# Side-chain requirements for a minibinder against a Wzt C-terminal domain

The target was a Wzt C-terminal domain-containing protein from the bacterial candidate phyla. Its binding site consisted mainly of β-strands and an adjoining loop, and the binder was a 77-residue miniprotein.

Target sequence: MPSAGPARPHPSLNAMLLCDLTIREHGTGKISLIGVFENISAATFPVVHRTLSVYAKLADAEGDYAIKLELVRLDDSHVVAQGTLKAAFANRMTPGELIFNLENLAFERAGRYEFRLYADERFVAGKSFTVVPAGATTTA

Starting binder sequence: RKLFEVIEVKEYPDSFNLIVRPVGVTSEEEKEEVKRLALEELRRRYRRRKRRRRRKLRVIIIYEDGNRVTARMLYLL

Predicted starting complex, target first:
């Protein structure tokens, strides 16, 4: 019987989170996200953020994908950083996990930023966050 | 003993990226050694090029475990 199936499904997002560190639990393989954040504070600019993790859990991923993670500064749409890799997912019934551990990422200025995730050049998800000057906010 | 293989070298107008896959690496000590050696390999390959301007240098280390892919992305300069 010939396959009548369409092109493989485009992966969809189950979760996307930014944190300071991901930890794989020995023995179980479970992932812990340490220091989930929506903001980065810095006293001076440019600032080098020593460690940053982007965690993405995908649904309906099966086969080989060209994965791109892109960091965009939203006020002028400047691409601050990008990286590509190939990921293979054997079974769309099992969630795919993409963990990006970024070391020494530099931010030139405060403002709004967004990580953008693509699979085969098609948008999957975005996660925005703010880089704020330290001491610029009200105390609570 | 060889701790990683180079999968790809990607050149962009503003960056030079080395993508590697560890071979037989399981300990945290070995993972840090892969980082050190990959950074040295990146510098070696970049040094051999004639360039007109500076580029951001990057290493991407790919770890695969079932349906989980972890990319350690190291930014230099």
């Amino acid at each position: 019987m010939p396959s009548a199936g369409p092109a493989r499904p485009h992966p969809s997002l189950n979760a996307m989170l930014l944190c300071d560190l991901t930890i794989r639990e020995h023995g179980t393989g479970k992932i812990s996200l340490i220091g989930v954040f929506e903001n980065i504070s810095a006293a001076t600019f440019p600032v080098v953020h020593r460690t940053l993790s982007v965690y993405a859990k995908l649904a309906d991923a099966e086969g080989d994908y060209a994965i791109k993670l892109e960091l965009v500064r939203l006020d002028d749409s400047h691409v601050v950083a990008q990286g590509t890799l190939k990921a293979a997912f054997a079974n769309r019934m099992t969630p795919g996990e993409l963990i990006f551990n970024l070391e020494n990422l530099a931010f030139e200025r405060a403002g709004r930023y967004e990580f953008r995730l693509y699979a085969d050049e098609r948008f999957v998800a975005g996660k925005s966050f703010t880089v704020v000057p330290a001491g610029a906010t009200t105390t609570a | 003993r060889k701790l990683f293989e180079v999968i790809e070298v990607k050149e962009y107008p503003d960056s030079f990226n080395l993508i590697v896959r560890p071979v037989g690496v399981t300990s945290e000590e070995e993972k840090e050694e892969v980082k050190r050696l990959a950074l040295e390999e990146l510098r070696r390959r970049y040094r051999r090029r004639k360039r007109r301007r500076r580029r951001k240098l990057r290493v991407i280390i790919i770890y695969e475990d079932g349906n989980r892919v972890t990319a350690r992305m190291l930014y230099l300069l």

All structures and outcomes described here are unverified predictions from a structural model, not measurements.

In the starting design, the binder's fourth strand, residues 68 to 75, paired through backbone hydrogen bonds with target residues Glu97 to Glu103. Its odd-numbered side chains faced a largely hydrophobic surface, while its even-numbered ones met target Ile99 and the two glutamates. Each variant was built on the working design, the best obtained up to that point, and compared with it. Residues belong to the binder unless assigned to the target.

## The pairing strand and its neighbors

The first variant modeled combined Arg68 to Tyr, Thr70 to Leu, Met73 to Ser and Tyr75 to Lys, and it appeared to impair binding severely. No reliable pose emerged, so the new contacts were unknown. Met73 had rested against target Phe100 and Leu102, and Tyr75 against target Ala81, Leu102 and Leu105. Polar replacements plausibly suited that patch poorly, although no swap was isolated.

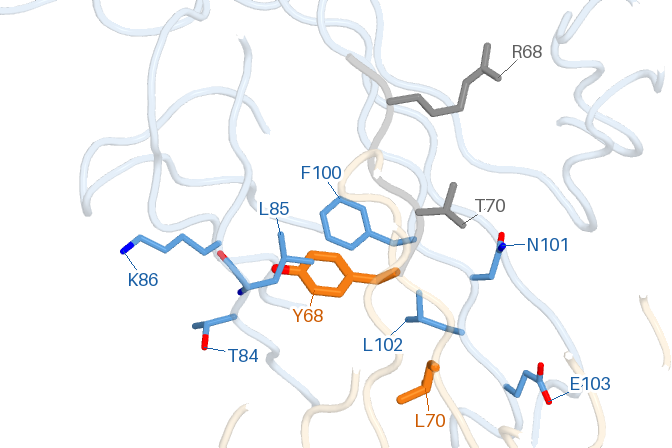
Arg68 to Tyr and Thr70 to Leu laid onto the earlier pose near target Leu85 and Phe100, with old side chains gray, new ones orange and target residues blue. Throughout, dashed lines are the polar contacts of just the one model drawn; the discussion ignores those that don't recur across predictions.

Predicted affinity following Asn67 to Ser, Arg68 to Asn and Arg72 to His decreased sharply. In the loop before the strand, Ser67 kept a hydrogen bond to the backbone of target Ala90 but no longer reached target Phe89 or Thr94. Salt bridges from positions 65, 68 and 72 also disappeared, and these losses may have acted together.

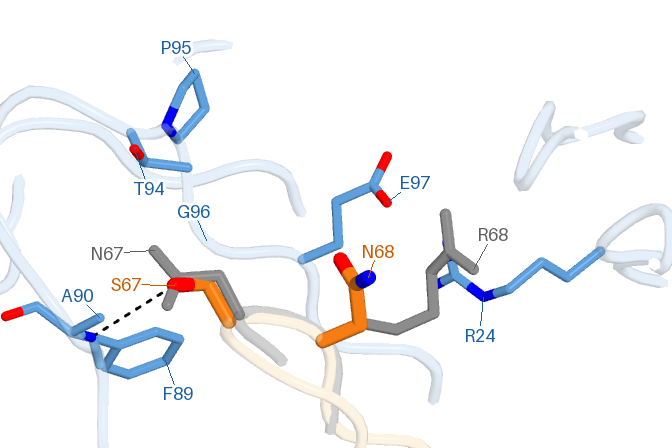
Asn67 to Ser and Arg68 to Asn, with target Arg24, Phe89, Ala90, Thr94 and Glu97.

Swapping Arg68 to Tyr, Arg72 to Ser and Leu74 to Asn greatly weakened modeled binding. Tyr68 lay against target Arg24, Ile31 and Glu97 without arginine's polar bonds, while Ser72 and Asn74 only grazed the target. Tyr75 also lost contact with target Ala81 and Leu102, suggesting that the end of the strand had loosened.

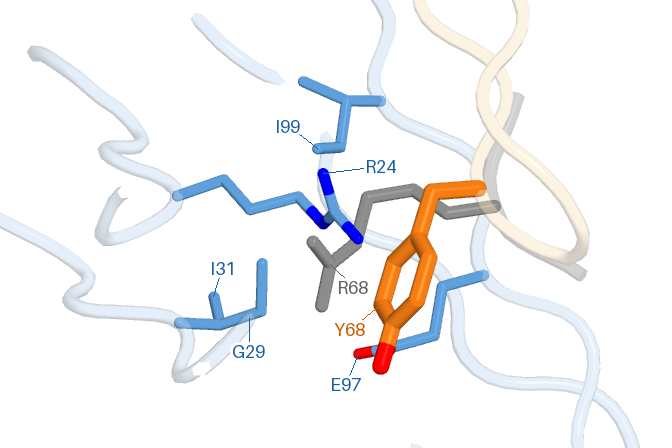
Arg68 to Tyr, with target Arg24, Gly29, Ile31, Glu97 and Ile99.

The variant carrying Ile62 to Leu, Glu64 to His and Ala71 to Asn was a large predicted regression. On the third strand, Leu62 still met target Leu85, and His64 remained peripheral. Asn71 preserved the backbone pairing and added contact with target Leu85 and Phe100. These contacts did not explain the decline, though a longer side chain at 71 may have fitted awkwardly.

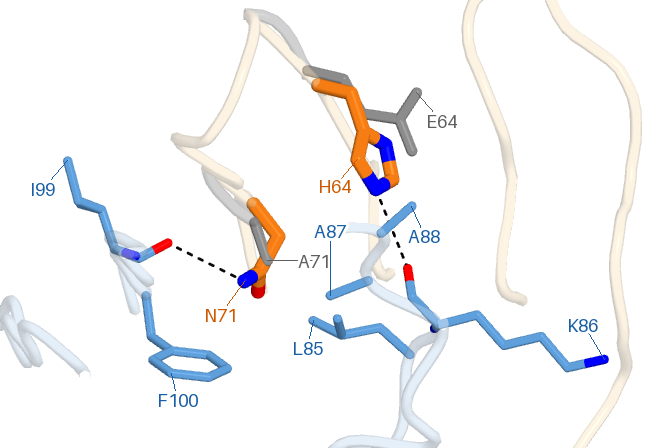
Ala71 to Asn and Glu64 to His, with target Leu85, Lys86, Ile99 and Phe100.

When Arg58 to Asn, Asp65 to Glu and Ala71 to Leu were evaluated, the binder was predicted to bind far more weakly. The pose shifted, and none of the new residues held a stable contact. Position 65 lost its salt bridge to target Arg24, and position 71 its backbone bonds to target Ile99 and Asn101. Leucine's bulk may have disturbed the middle of the pairing.

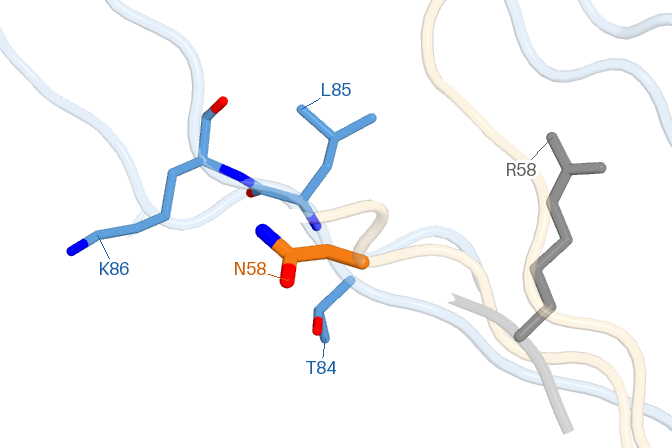
Arg58 to Asn, with the old binder laid onto the new pose, and target Thr84, Leu85 and Lys86.

Checked in silico, Asn67 to Val, Val69 to Ser and Tyr75 to Phe looked like a major downgrade. The binder moved, and Val67 retained none of asparagine's hold on the target loop. Ser69 gave up valine's packing against target Ala87 and Leu98. Because Phe75 reproduced tyrosine's contacts, the other two swaps were the likelier causes.

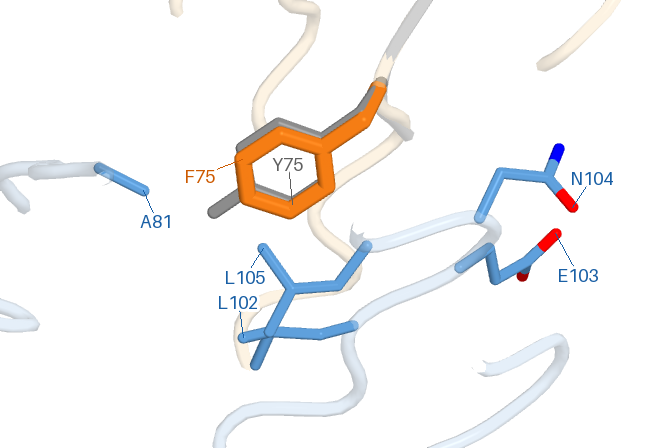
Tyr75 to Phe, with target Ala81, Leu102 and Leu105.

Modeled together, Arg58 to Gln, Arg68 to Asp, Val69 to Glu and Tyr75 to Asn appeared to impair binding greatly. The binder could not be placed with confidence. In the earlier arrangement, Asp68 would have faced the like charge of target Glu97, while Glu69 and Asn75 would have brought polar groups onto hydrophobic surfaces.

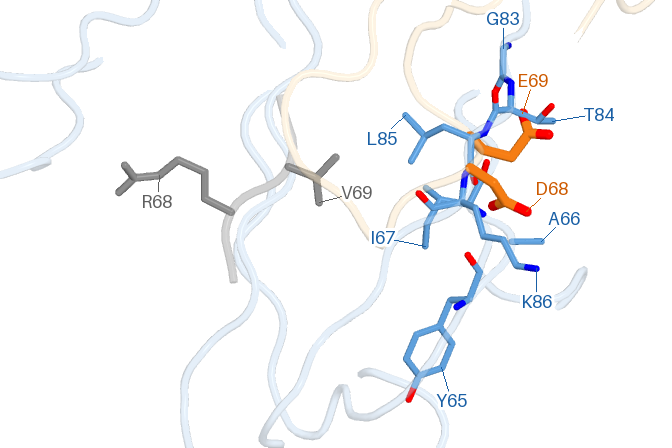
Arg68 to Asp and Val69 to Glu laid onto the earlier pose, with target Tyr65, Ile67 and Leu85.

Computed affinity following Asp65 to Glu, Met73 to Ile and Tyr75 to Phe increased. Glu65 kept the salt bridge to target Arg24. Ile73 still packed against target Leu102, though no longer against target Gly83 or Phe100, and Phe75 added target Asn104 to the ring's contacts. Isoleucine's preference for strands and phenylalanine's greater hydrophobicity may both have helped. All three swaps entered the working design, until then unchanged.

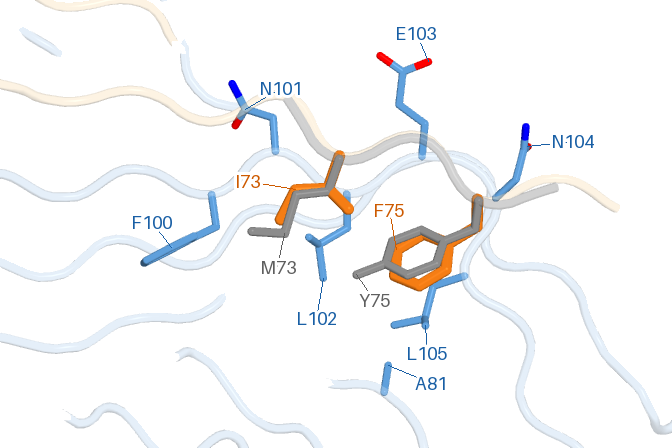
Tyr75 to Phe and Met73 to Ile, with target Ala81, Phe100, Leu102, Asn104 and Leu105.

## The flanking sheet and the center of the interface

Swapping Tyr12 to Val, Ile62 to Val and Arg72 to Asn left predicted binding about as it was, and the variant was not kept. Neither valine made a lasting contact, so position 62 lost its packing against target Leu85. Asn72 exchanged a salt bridge with target Glu103 for a hydrogen bond to target Asn101, suggesting that the bridge was replaceable.

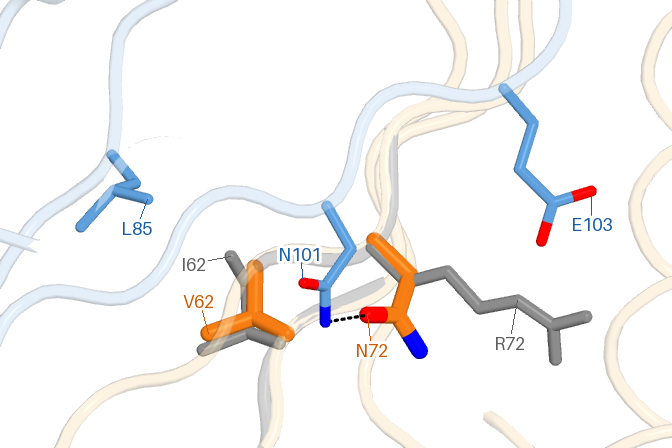
Arg72 to Asn and Ile62 to Val, with target Leu85, Asn101 and Glu103.

The variant carrying Lys10 to Gln, Tyr12 to Pro, Ala71 to Pro and Leu74 to Ile was a predicted improvement. Gln10, on the first strand, hydrogen-bonded to the backbone of target Thr84, and Pro12, in the next loop, settled against target Gln82. Their predecessors had only brushed the target. Pro71, lacking an amide hydrogen, lost the backbone bond to target Ile99 but fitted its compact ring against target Leu85 and Phe100. Ile74 stayed against target Glu103. The added contacts may have outweighed the lost bond, and all four swaps were carried forward.

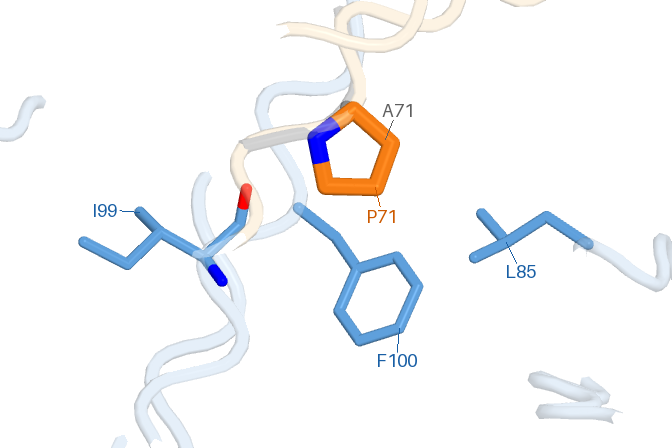
Ala71 to Pro, with target Leu85, Ile99 and Phe100.

Gln10 to Ile, Ile73 to Val, Phe75 to Tyr and Leu77 to Pro were evaluated next, and this binder was expected to bind far more weakly. It had no dependable pose. Ile10 could not supply glutamine's side-chain hydrogen bond, and Pro77 may have disrupted the packing that leucine had made with target Val48 and Asn104. Tyrosine at 75 had been accommodated in the starting design, making it a less likely sole cause.

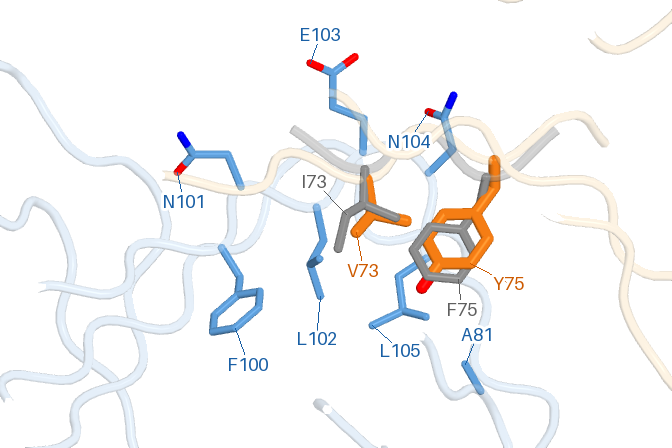
Phe75 to Tyr and Ile73 to Val laid onto the earlier pose, with target Ala81, Leu102 and Leu105.

## The charged face and the ends of the pairing strand

Checked in silico, Ser15 to Met, Glu64 to Arg and Arg68 to Thr looked roughly neutral, so the working design stood. Met15 reached target Val79, Ala81 and Gln82, whereas Arg64 found no stable partner. Thr68 replaced the salt bridge with hydrogen bonds to target Arg24 and Glu97. Removing a positive charge from beside target Arg24 may also have offset the loss.

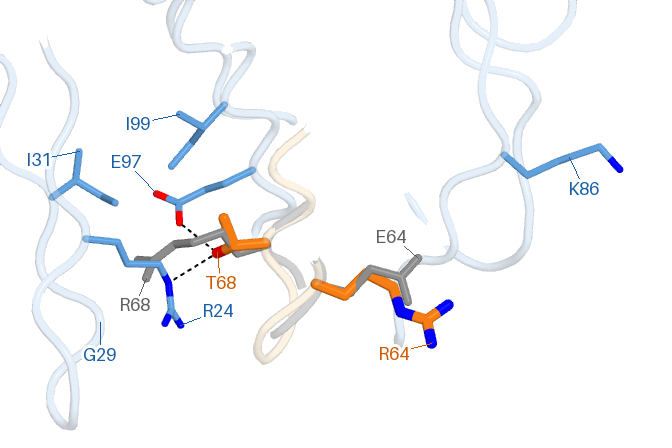
Arg68 to Thr and Glu64 to Arg, with target Arg24, Lys86, Glu97 and Ile99.

A model combining Arg68 to Ile, Pro71 to Leu and Phe75 to Met indicated impaired binding. Ile68 touched target Arg24 and Glu97 but offered them no polar group, and Met75 lost the ring's contacts with target Ala81, Leu102 and Leu105. Leu71 restored the backbone bond to target Ile99, which apparently did not compensate.

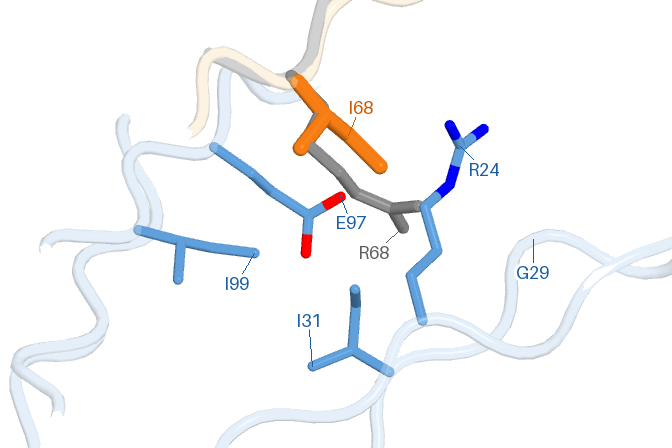
Arg68 to Ile, with target Arg24, Ile31, Glu97 and Ile99.

Predicted affinity following Gln10 to Asn, Asn67 to His, Arg72 to His and Ile73 to His fell steeply. With no trustworthy pose, the cause remained uncertain. His67 may have been unable to copy asparagine's bonds to the backbone of target Ala90, Asn91 and Thr94, and His73 would have set a polar ring against target Leu102.

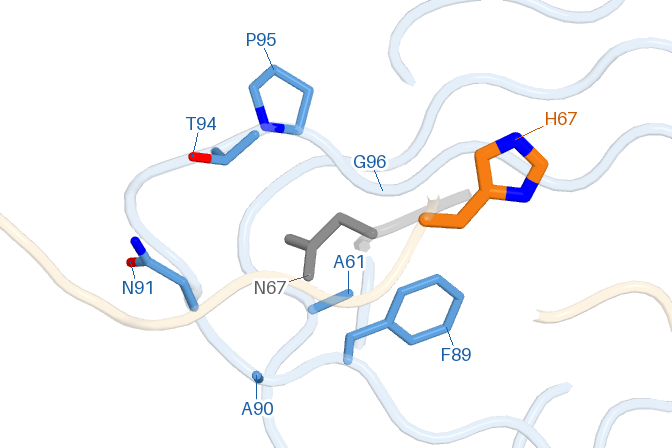
Asn67 to His laid onto the earlier pose, with target Phe89, Ala90, Asn91 and Thr94.

Swapping Glu8 to Arg, Lys35 to Arg, Ile62 to Lys and Thr70 to Ala greatly weakened computed binding. The binder's placement was again unresolved. Ala70 would have offered target Ile99 less surface than threonine, and Lys62 would have brought a charge near target Leu85. Whether Arg35, in the helix, could keep lysine's salt bridge to target Glu103 was unknown.

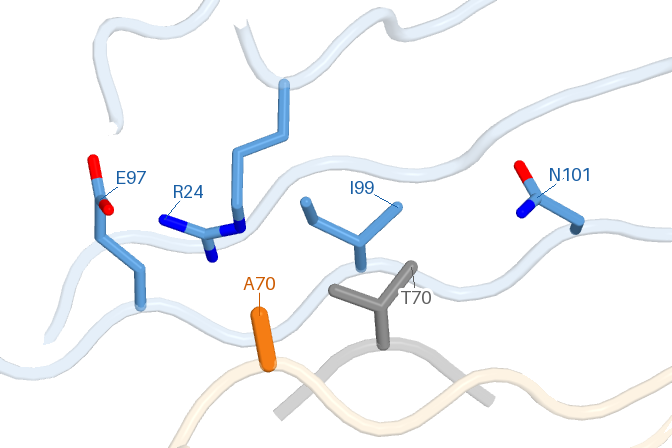
Thr70 to Ala, with target Arg24, Glu97, Ile99 and Asn101.

The variant carrying Ile19 to Val, Arg68 to Thr and Arg72 to Asn showed essentially no predicted change and was not adopted. Val19, like isoleucine, only skimmed target Thr84. Thr68 again hydrogen-bonded to target Arg24 and Glu97, and Asn72 to target Asn101, suggesting that neutral polar residues could stand in for both arginines at once.

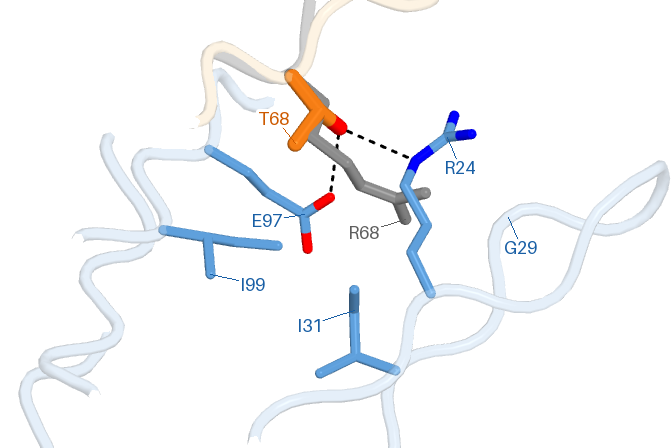
Arg68 to Thr, with target Arg24, Ile31, Glu97 and Ile99.

## The interface as a whole

The best design carried Gln10, Pro12, Glu65, Pro71, Ile73, Ile74 and Phe75, and was predicted to bind far better than the starting design, with a confidently modeled interface.

Final binder sequence: RKLFEVIEVQEPPDSFNLIVRPVGVTSEEEKEEVKRLALEELRRRYRRRKRRRRRKLRVIIIYEEGNRVTPRIIFLL

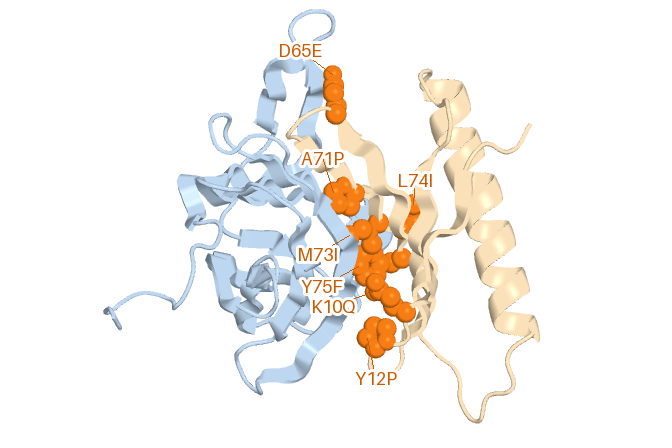
The final complex, with the target pale blue, the binder pale orange and side chains that differ from the start as orange spheres.

The predictions favored a binder strand paired with target Glu97 to Glu103 and presenting a hydrophobic face: valine at 69, compact proline or alanine at 71, a nonpolar residue such as isoleucine at 73, and an aromatic ring at 75. Asn67 held the target loop at one end, and Leu77 packed at the other. Gln10 and Pro12 extended the interface onto target Thr84 and Gln82.

On the opposite face, the models favored keeping Thr70 against target Ile99 and an aliphatic residue at 74. They accepted arginine or threonine at 68 and arginine or asparagine at 72, all of which made polar bonds to the target.

The predictions disfavored variants that replaced Asn67, placed polar or charged residues at 69 or 73, removed the ring at 75, or put leucine or asparagine at 71. Because every variant combined several swaps, each of these preferences remains an inference.